A binder for this site has to satisfy opposite demands within a small area. Lysines and an arginine favor acidic partners, nearby acids favor basic ones, and between them lie tyrosines and greasy patches that need close packing. The target is a DUF4136 domain-containing protein from Flavobacteriaceae, and the binder is a 70-residue minibinder of three helices. Structures and outcomes alike are computed, read from a structure prediction model and its interface score; nothing here is measured.

Target sequence: MNTLKKTVFLILFSFLLSSCGAITKSVANKKLTEEKGAIPVEFGKDDTTTMIFITHHRSYNKYLKKNVKKIYKGKYEFVTESEFLEDEKYKNTDIYRFIFDYNYQSAGYNYSKQRDYLYSVKKFSILDRKTEKLYKSPMTSSYWSKLQKVYLQKLNEKLISEQN

Starting design: MTLVEAYFEYRRLQDEIEREVYDAAEDDGDDGDDDDPALDQEVLAALADNPEFQEAQRAFELLLKRRQAQ

Structure prediction before any mutation:
């Protein structure tokens, strides 16, 4: 293999590596939809609601606040778990109806062996407190902040659509 | 027990483990725009070793399935 072929291969390989985030964005745009169960059916139909974004550890809070402030166009508050559970104002499910969060969701449990593998995956979700439905993201990604950005953009699209 | 109560019980246990892992890591406080995948793997391992979390997660998921079946 001559030097030119090696150089071209390295350039093409580098281009593929830089495209990994773009693949995440493309797939997320197709999957983070109401049809795929990622967006609550009732989301955006009432302009009085405020989205709760639960805060957690420092690095998550840093990109969550940056992304939400930059991207999300609805009403929102950043709330810790303790604040949500302790402050009586958050008992009003008509205002604080939707909770945007993530968690490590189970993939399976082997009862025949009394345990063995607990397959957990980190996924975003939106809890609708009024209907008591959890709308789980149908995907995850190592590009976690980018996935969150796309989710926020898709939520904006539904907000705009419902206001017409 | 409501779905919301079950959700926050299991979320509380998850958050305790997650903060332990992320707070113990060196705080680079920099312009990172993402969570560290290696720390996420540490969280997954700690969750797999926590029977209280696993029980709470299972309880939530069973309640969720019951709600969605209705």

In the starting model, the binder's helix 1 lies along the target strand holding D101, Y102, N103 and Y104, with F8 buried against the target's I54, F84, L85 and I99. The acidic loop after helix 1 faces the target's R58, K66 and K122. Helix 2 covers Y104, and helix 3 reaches L134 and E132. This design is the first template.

The first candidate carries Q14E+D30P+Q57N and comes out ahead in the prediction, so it becomes the template. On helix 1, E14 keeps the contacts of Q14: packing on the target's N103 and Y104 and a hydrogen bond to the backbone of Y104. In the loop, P30 grazes K62 just as D30 did. On helix 3, N57 gives up a bond to the Y104 backbone and only skims A107 and G108. The contacts do not explain the gain, and the three changes are not separated.

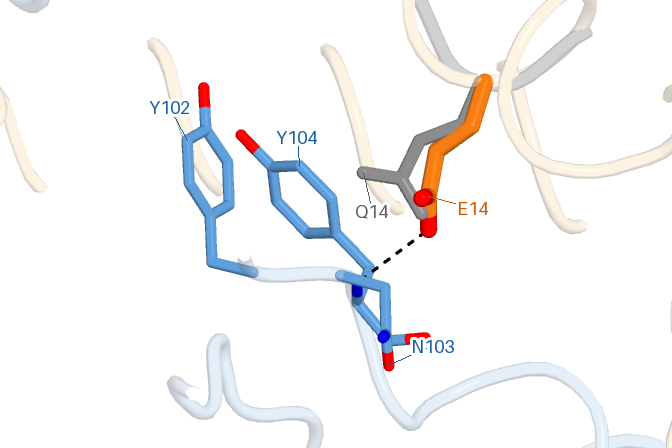
Q14E on helix 1, with the old side chain in gray, the new one in orange and the target's Y102, N103 and Y104 in blue. The close-ups each come from a single predicted structure, whose polar contacts are dashed; some don't hold up in repeat predictions, and the text doesn't count them.

The next candidate, E14V+D33S+D35E, is inferior by the score, and the template stays. V14 still packs on the target's Y104 but loses N103 and the bond to the Y104 backbone. In the loop, D33 forms a salt bridge with the target's K66, whereas S33 only brushes Y63. E35 still packs on K122 and W144, though without the salt bridge D35 makes to K122. Lost charge pairing with the lysines is a likely contributor.

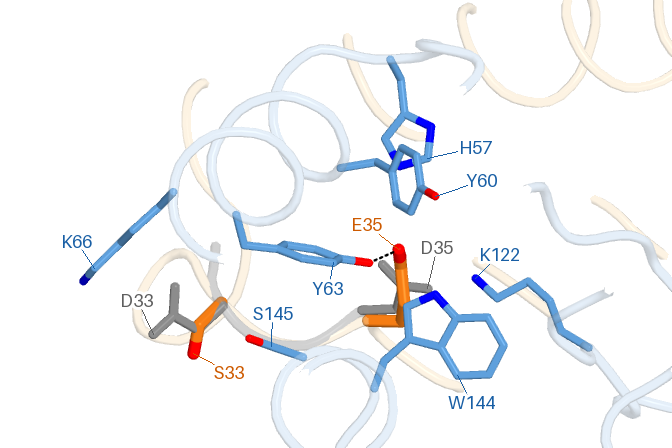
D33S and D35E in the binder loop, with the target's H57, Y60, Y63, K66, K122, W144 and S145.

With E14D+V43S+L44A, the modelled interaction gets weaker, and the template is kept. D14 holds on to Y104 and its backbone but no longer packs on N103. On helix 2, V43 and L44 both pack on the target's Y104; S43 replaces that packing with a hydrogen bond, and A44 hardly reaches the ring. The pose also shifts. The smaller side chains probably leave too little nonpolar surface against Y104.

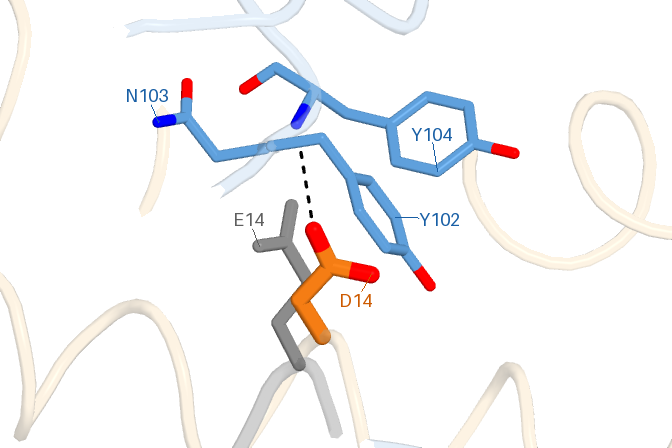
E14D on helix 1, beside the target's Y102, N103 and Y104.

Three changes on helix 1, Y10R+R12T+Y22R, are predicted to be beneficial together, and this candidate becomes the new template. Y10 packs on and bonds to the target's N103; R10 bonds to the backbone of Y104 instead, while the binder's Y7 now reaches N103. R12 only grazes E81, but T12 makes a hydrogen bond to it through its own backbone. Y22 packs on H57, and R22 adds a hydrogen bond there, despite sitting near the like-charged K122. The added polar contacts may account for the gain, though no single change can be credited.

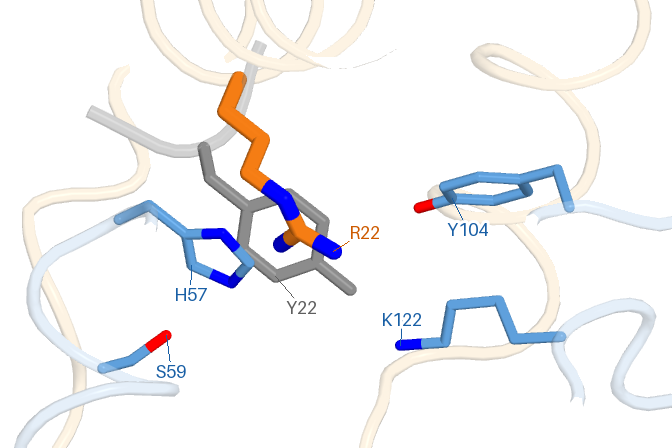
Y22R near the end of helix 1, with the target's H57, S59, Y104 and K122.

D35N+L44V+A45R is predicted to be neutral, and the template is unchanged. N35 loses the salt bridge to the target's K122 but keeps a hydrogen bond to it, along with packing on W144 and a backbone pairing with S142. On helix 2, L44 now packs on S106, Y109 and V121; V44 packs on Y104 instead. R45 gains only a glancing touch on Y117, where A45 has no steady contact. The retained bond to K122 may soften the loss of charge.

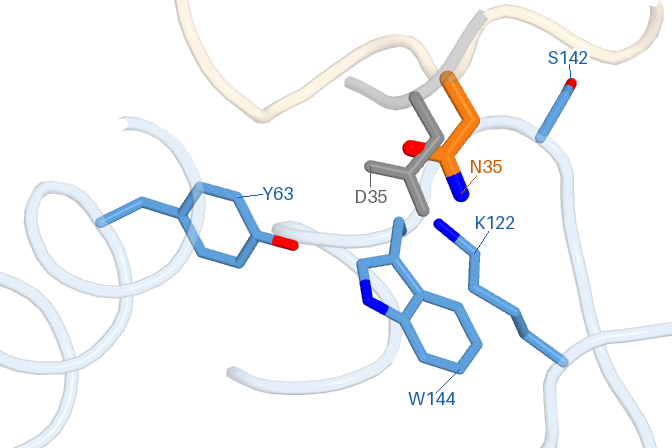
D35N in the binder loop, with the target's Y63, K122, S142 and W144.

Y7D+D33Y+R67K is computed to be strongly unfavorable, so the template stands. The model finds no trustworthy placement for this candidate, and only the contacts at risk can be described. Y7 bonds to the target's D101 and N103 and also packs on L127; D33 pairs with K66 and packs on S145; R67, on helix 3, pairs with E132. An acid at position 7 would put like charge near D101, a plausible part of the trouble.

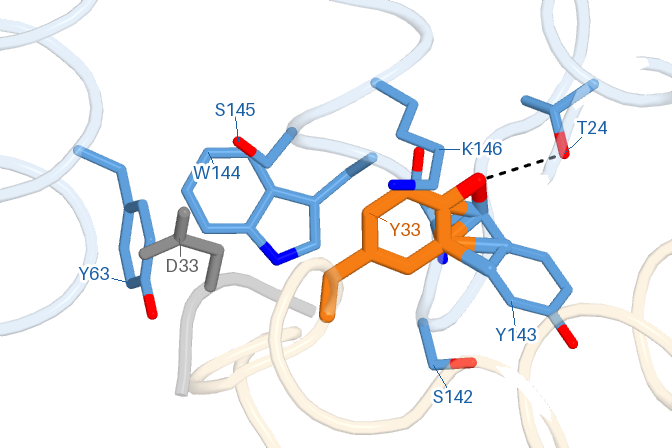
D33Y in the binder loop, with the target's T24, Y63, S142, Y143, W144, S145 and K146.

E14Q+L44V+N57K falls far behind in the prediction, and the template stays. Again the binder cannot be placed reliably. In the template, E14 bonds to N103 and to the backbone of Y104, L44 fills a patch formed by the target's S106, Y109 and V121, and N57 merely skims S106 and A107. Since L44V was also part of the neutral candidate, E14Q or N57K may matter more here, but the combination does not settle it.

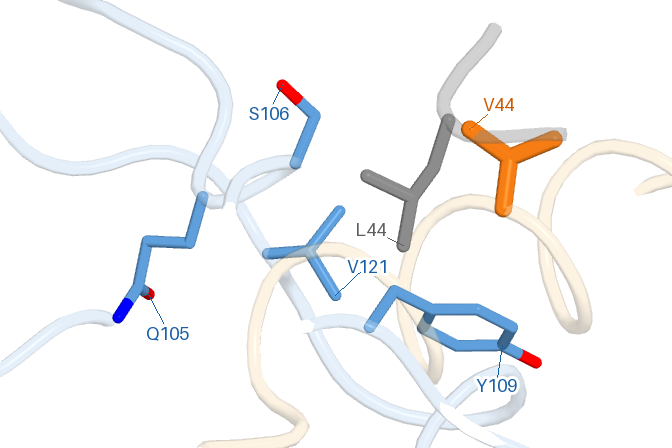
L44V on helix 2, laid onto the earlier pose, with the target's Q105, S106, Y109 and V121.

T2K+E14Y+F60I is predicted to be highly deleterious, leaving the template in place. No dependable pose emerges. T2 sits at the edge of the interface, just touching the target's E132, while E14 holds N103 and Y104, and F60 on helix 3 packs on L134. Tyrosine is much bulkier than the glutamate it replaces and carries no negative charge, so it may not fit the same spot.

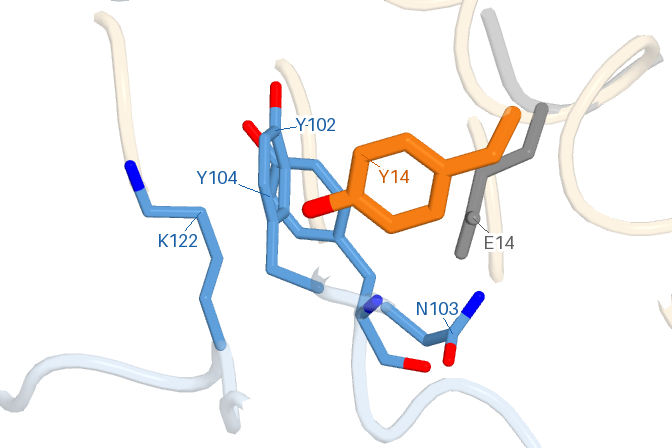
E14Y on helix 1, laid onto the earlier pose, with the target's Y102, N103, Y104 and K122.

On helix 2, D40E+Q41L+V43K is far inferior by the score, and the template is retained. D40 packs on the target's Y104 and K122 and forms a salt bridge with K122; E40 keeps only a hydrogen bond to Y104. Q41 bonds to the backbone of Y119, and L41 has no steady contact. K43 still packs on Y104 but brings positive charge close to K122, a likely penalty. The pose shifts as well.

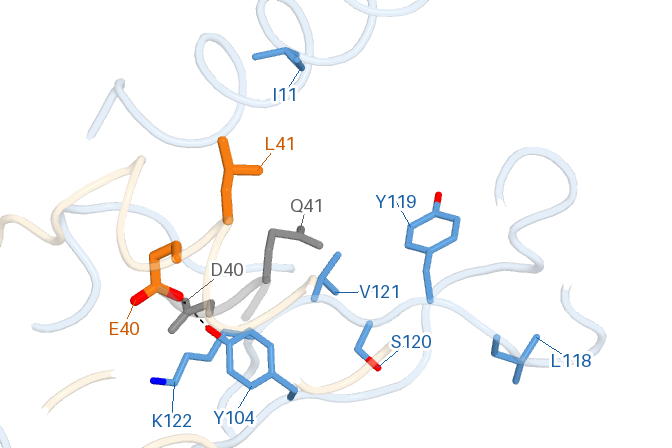
D40E and Q41L on helix 2, with the target's I11, Y104, L118, Y119, S120, V121 and K122.

With V4L+T12P+R22K, the modelled interaction gets much weaker, so the template does not change. The placement is unreliable. V4 packs on the target's L127 and R129, T12 bonds to E81 through its backbone, and R22 packs on and bonds to H57. Proline tends to disrupt a helix from within, which makes T12P a reasonable suspect, though not a proven one.

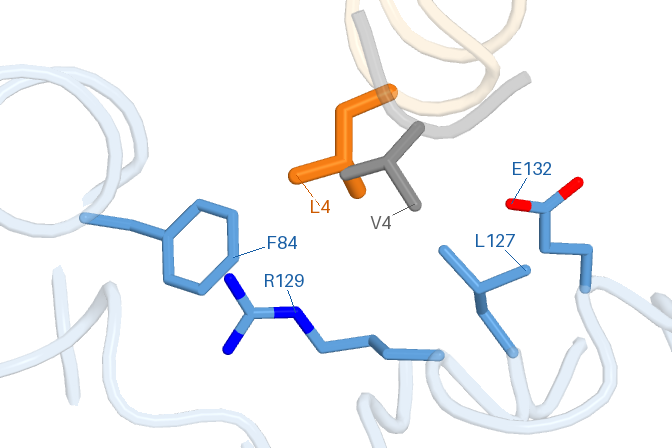
V4L near the start of helix 1, with the target's F84, L127, R129 and E132.

D28E+F53Y+N57P comes out behind in the prediction, and the template remains. The direct contacts are slight throughout: D28 just reaches the target's R58 and E28 does not; F53 touches nothing steadily and Y53 grazes Y104; N57 skims S106 and A107 and P57 loses them. These contacts alone do not explain the result. The pose shifts, however, and Y7 loses its bond to N103; a proline within helix 3 may contribute.

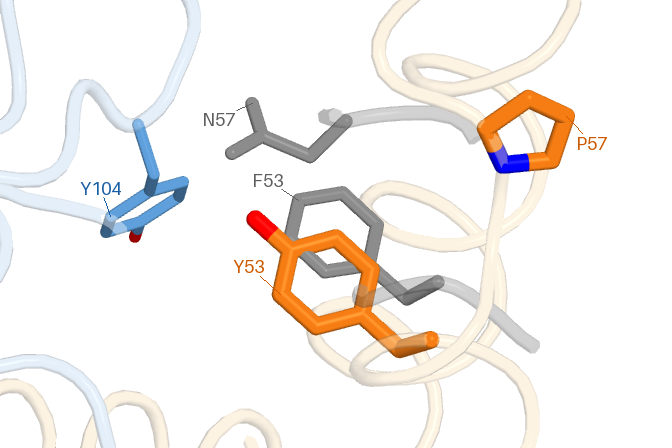
F53Y and N57P on helix 3, with the old binder laid onto the new pose and the target's Y104.

E18A+D40I+L47T is computed to be very unfavorable, and the template is kept. E18 bonds to and packs on the target's Y102 and Y104, while A18 only packs on Y104. I40 packs on Y104 and S120 but cannot form D40's salt bridge with K122. L47 packs on Y104; T47 makes no steady contact. The pose shifts, and the loss of polar and charged partners is a likely factor.

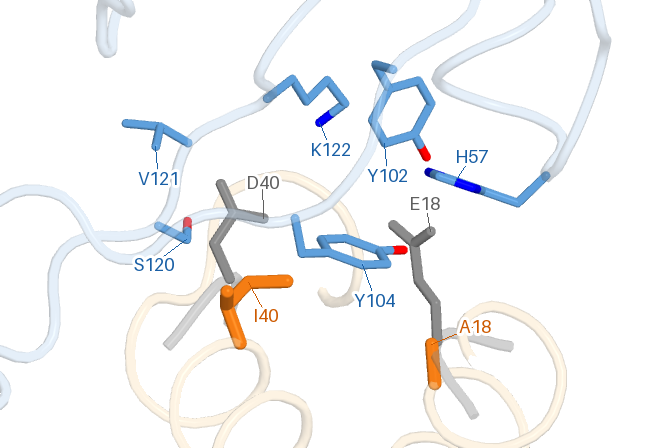
E18A and D40I, with the target's H57, Y102, Y104, S120, V121 and K122.

L3Y+Y7W+D28T is predicted to be severely deleterious, and the template holds. No pose can be trusted. L3 packs on the target's E132 and bonds to it through its backbone, D28 barely meets R58, and Y7 combines hydrogen bonds to D101 and N103 with packing on L127. Tryptophan is aromatic too, but it is larger than tyrosine and may not fit this polar pocket.

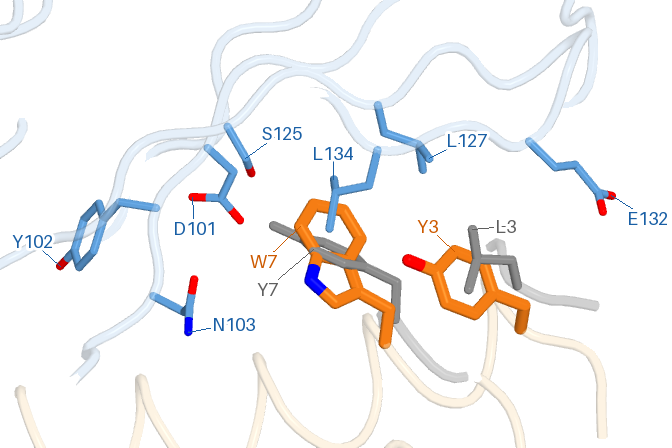
L3Y and Y7W on helix 1, with the target's D101, Y102, N103, S125, L127, E132 and L134.

R22A+F53W+F60Y is inferior by the score, and the template stays. A22 still packs on the target's H57 but loses the hydrogen bond, since alanine's side chain cannot form one. W53 only brushes S106, where F53 had no steady partner. Y60 reduces F60's packing on L134 to a faint touch. Elsewhere, Y7 no longer packs on N103 or L127, so the effect extends beyond the changed positions.

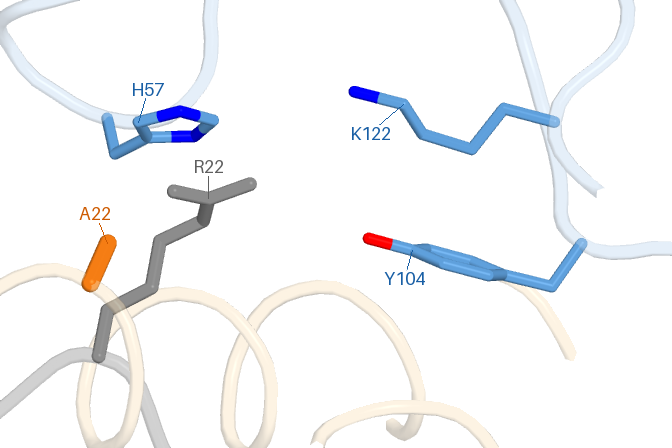
R22A on helix 1, with the target's H57, Y104 and K122.

With R11K+D33L+P37F, the modelled interaction gets weaker, and the template is unchanged. K11 keeps the salt bridge to the target's D101 and the bond to the Y102 backbone, but loses the bond to H56 and the packing on H56, E81 and D101. L33 skims S142 and Y143 without D33's salt bridge to K66, and F37 drops P37's faint touches on L118 and S142. Leucine has no charge to offer K66, a probable part of the loss.

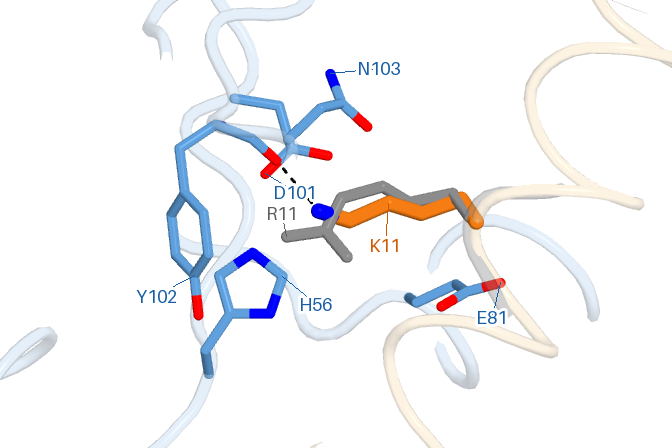
R11K on helix 1, with the target's H56, E81, D101, Y102 and N103.

E18L+D34H+E61W is predicted to be deleterious, so the template carries on. L18 hardly touches the target's Y104 and loses E18's hydrogen bonds to Y102 and Y104, which a leucine side chain cannot make. H34 packs on Y143 as D34 does. W61 loses the weak contact E61 has with K136. The exchange at position 18 is the clearest local loss, but it is not isolated.

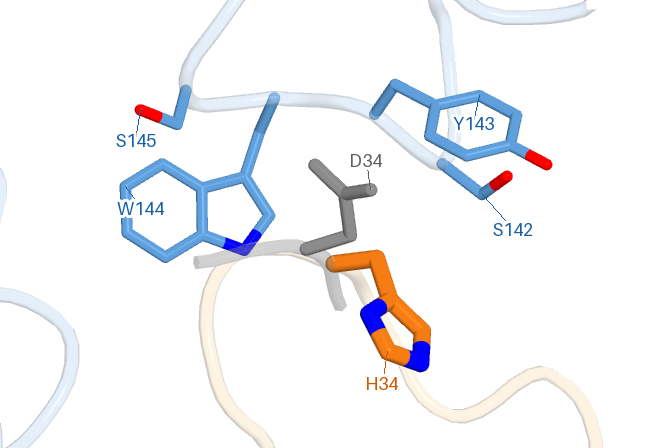
D34H in the binder loop, with the target's S142, Y143, W144 and S145.

E14N+D35L+F53N comes out far behind in the prediction, and the template stands. Its placement is not reliable. E14 bonds to N103 and the backbone of Y104, D35 pairs with K122 and packs on W144, and F53 has no steady contact to lose. Leucine at position 35 can neither pair with K122 nor hydrogen bond to it, a plausible contributor.

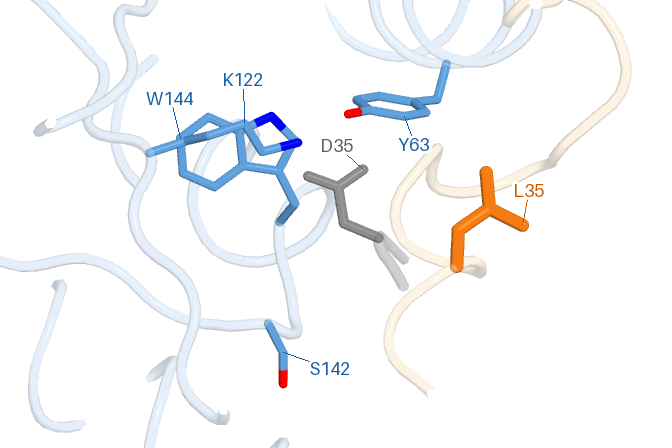
D35L in the binder loop, laid onto the earlier pose, with the target's Y63, K122, S142 and W144.

The overall best is therefore the template set by Y10R+R12T+Y22R on top of Q14E+D30P+Q57N. It is predicted to be far superior to the starting design, with a confident modelled interface.

Final design: MTLVEAYFERRTLEDEIEREVRDAAEDDGPDGDDDDPALDQEVLAALADNPEFQEANRAFELLLKRRQAQ

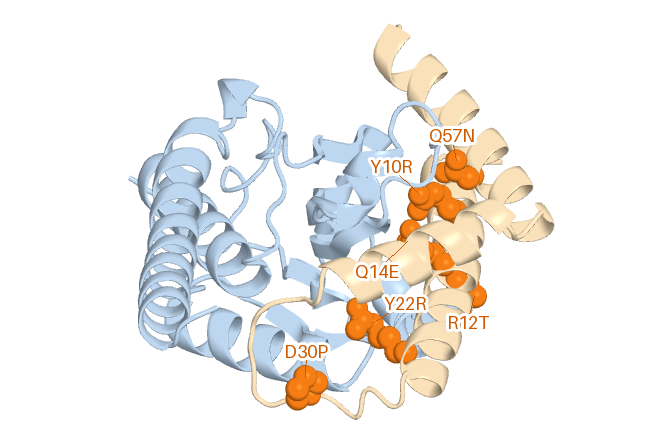
The whole final complex, with the target in pale blue, the binder in pale orange and the side chains that differ from the start as orange spheres.

Taken together, the predictions favor a binder whose helix 1 matches the target's mixed strand closely. Position 7 appears to want tyrosine, which packs on L127 while bonding to D101 and N103; candidates with aspartate or tryptophan there fare badly. Position 11 suits arginine, which spans H56, E81 and D101. Glutamate is favored at 14 and 18, beside N103 and the tyrosines, and arginine at 22, beside H57. F8 fills the greasy pocket, but was never varied.

The loop and the start of helix 2 call for acids facing lysines: D33 toward K66, and D35 and D40 toward K122. Position 35 is the more forgiving, since asparagine appears in a neutral candidate. Helix 2 also needs nonpolar side chains at 43, 44 and 47 around Y104 and its neighbors, with valine at 44 perhaps tolerated. On helix 3, phenylalanine at 60 suits L134, and R67 suits E132.

What the predictions advise against is greasy or neutral replacements opposite the lysines, extra positive charge beside K122 at position 43, shrunken side chains around Y104, and proline within the helices. Because every candidate combines several changes, these are leanings about each position, not isolated effects.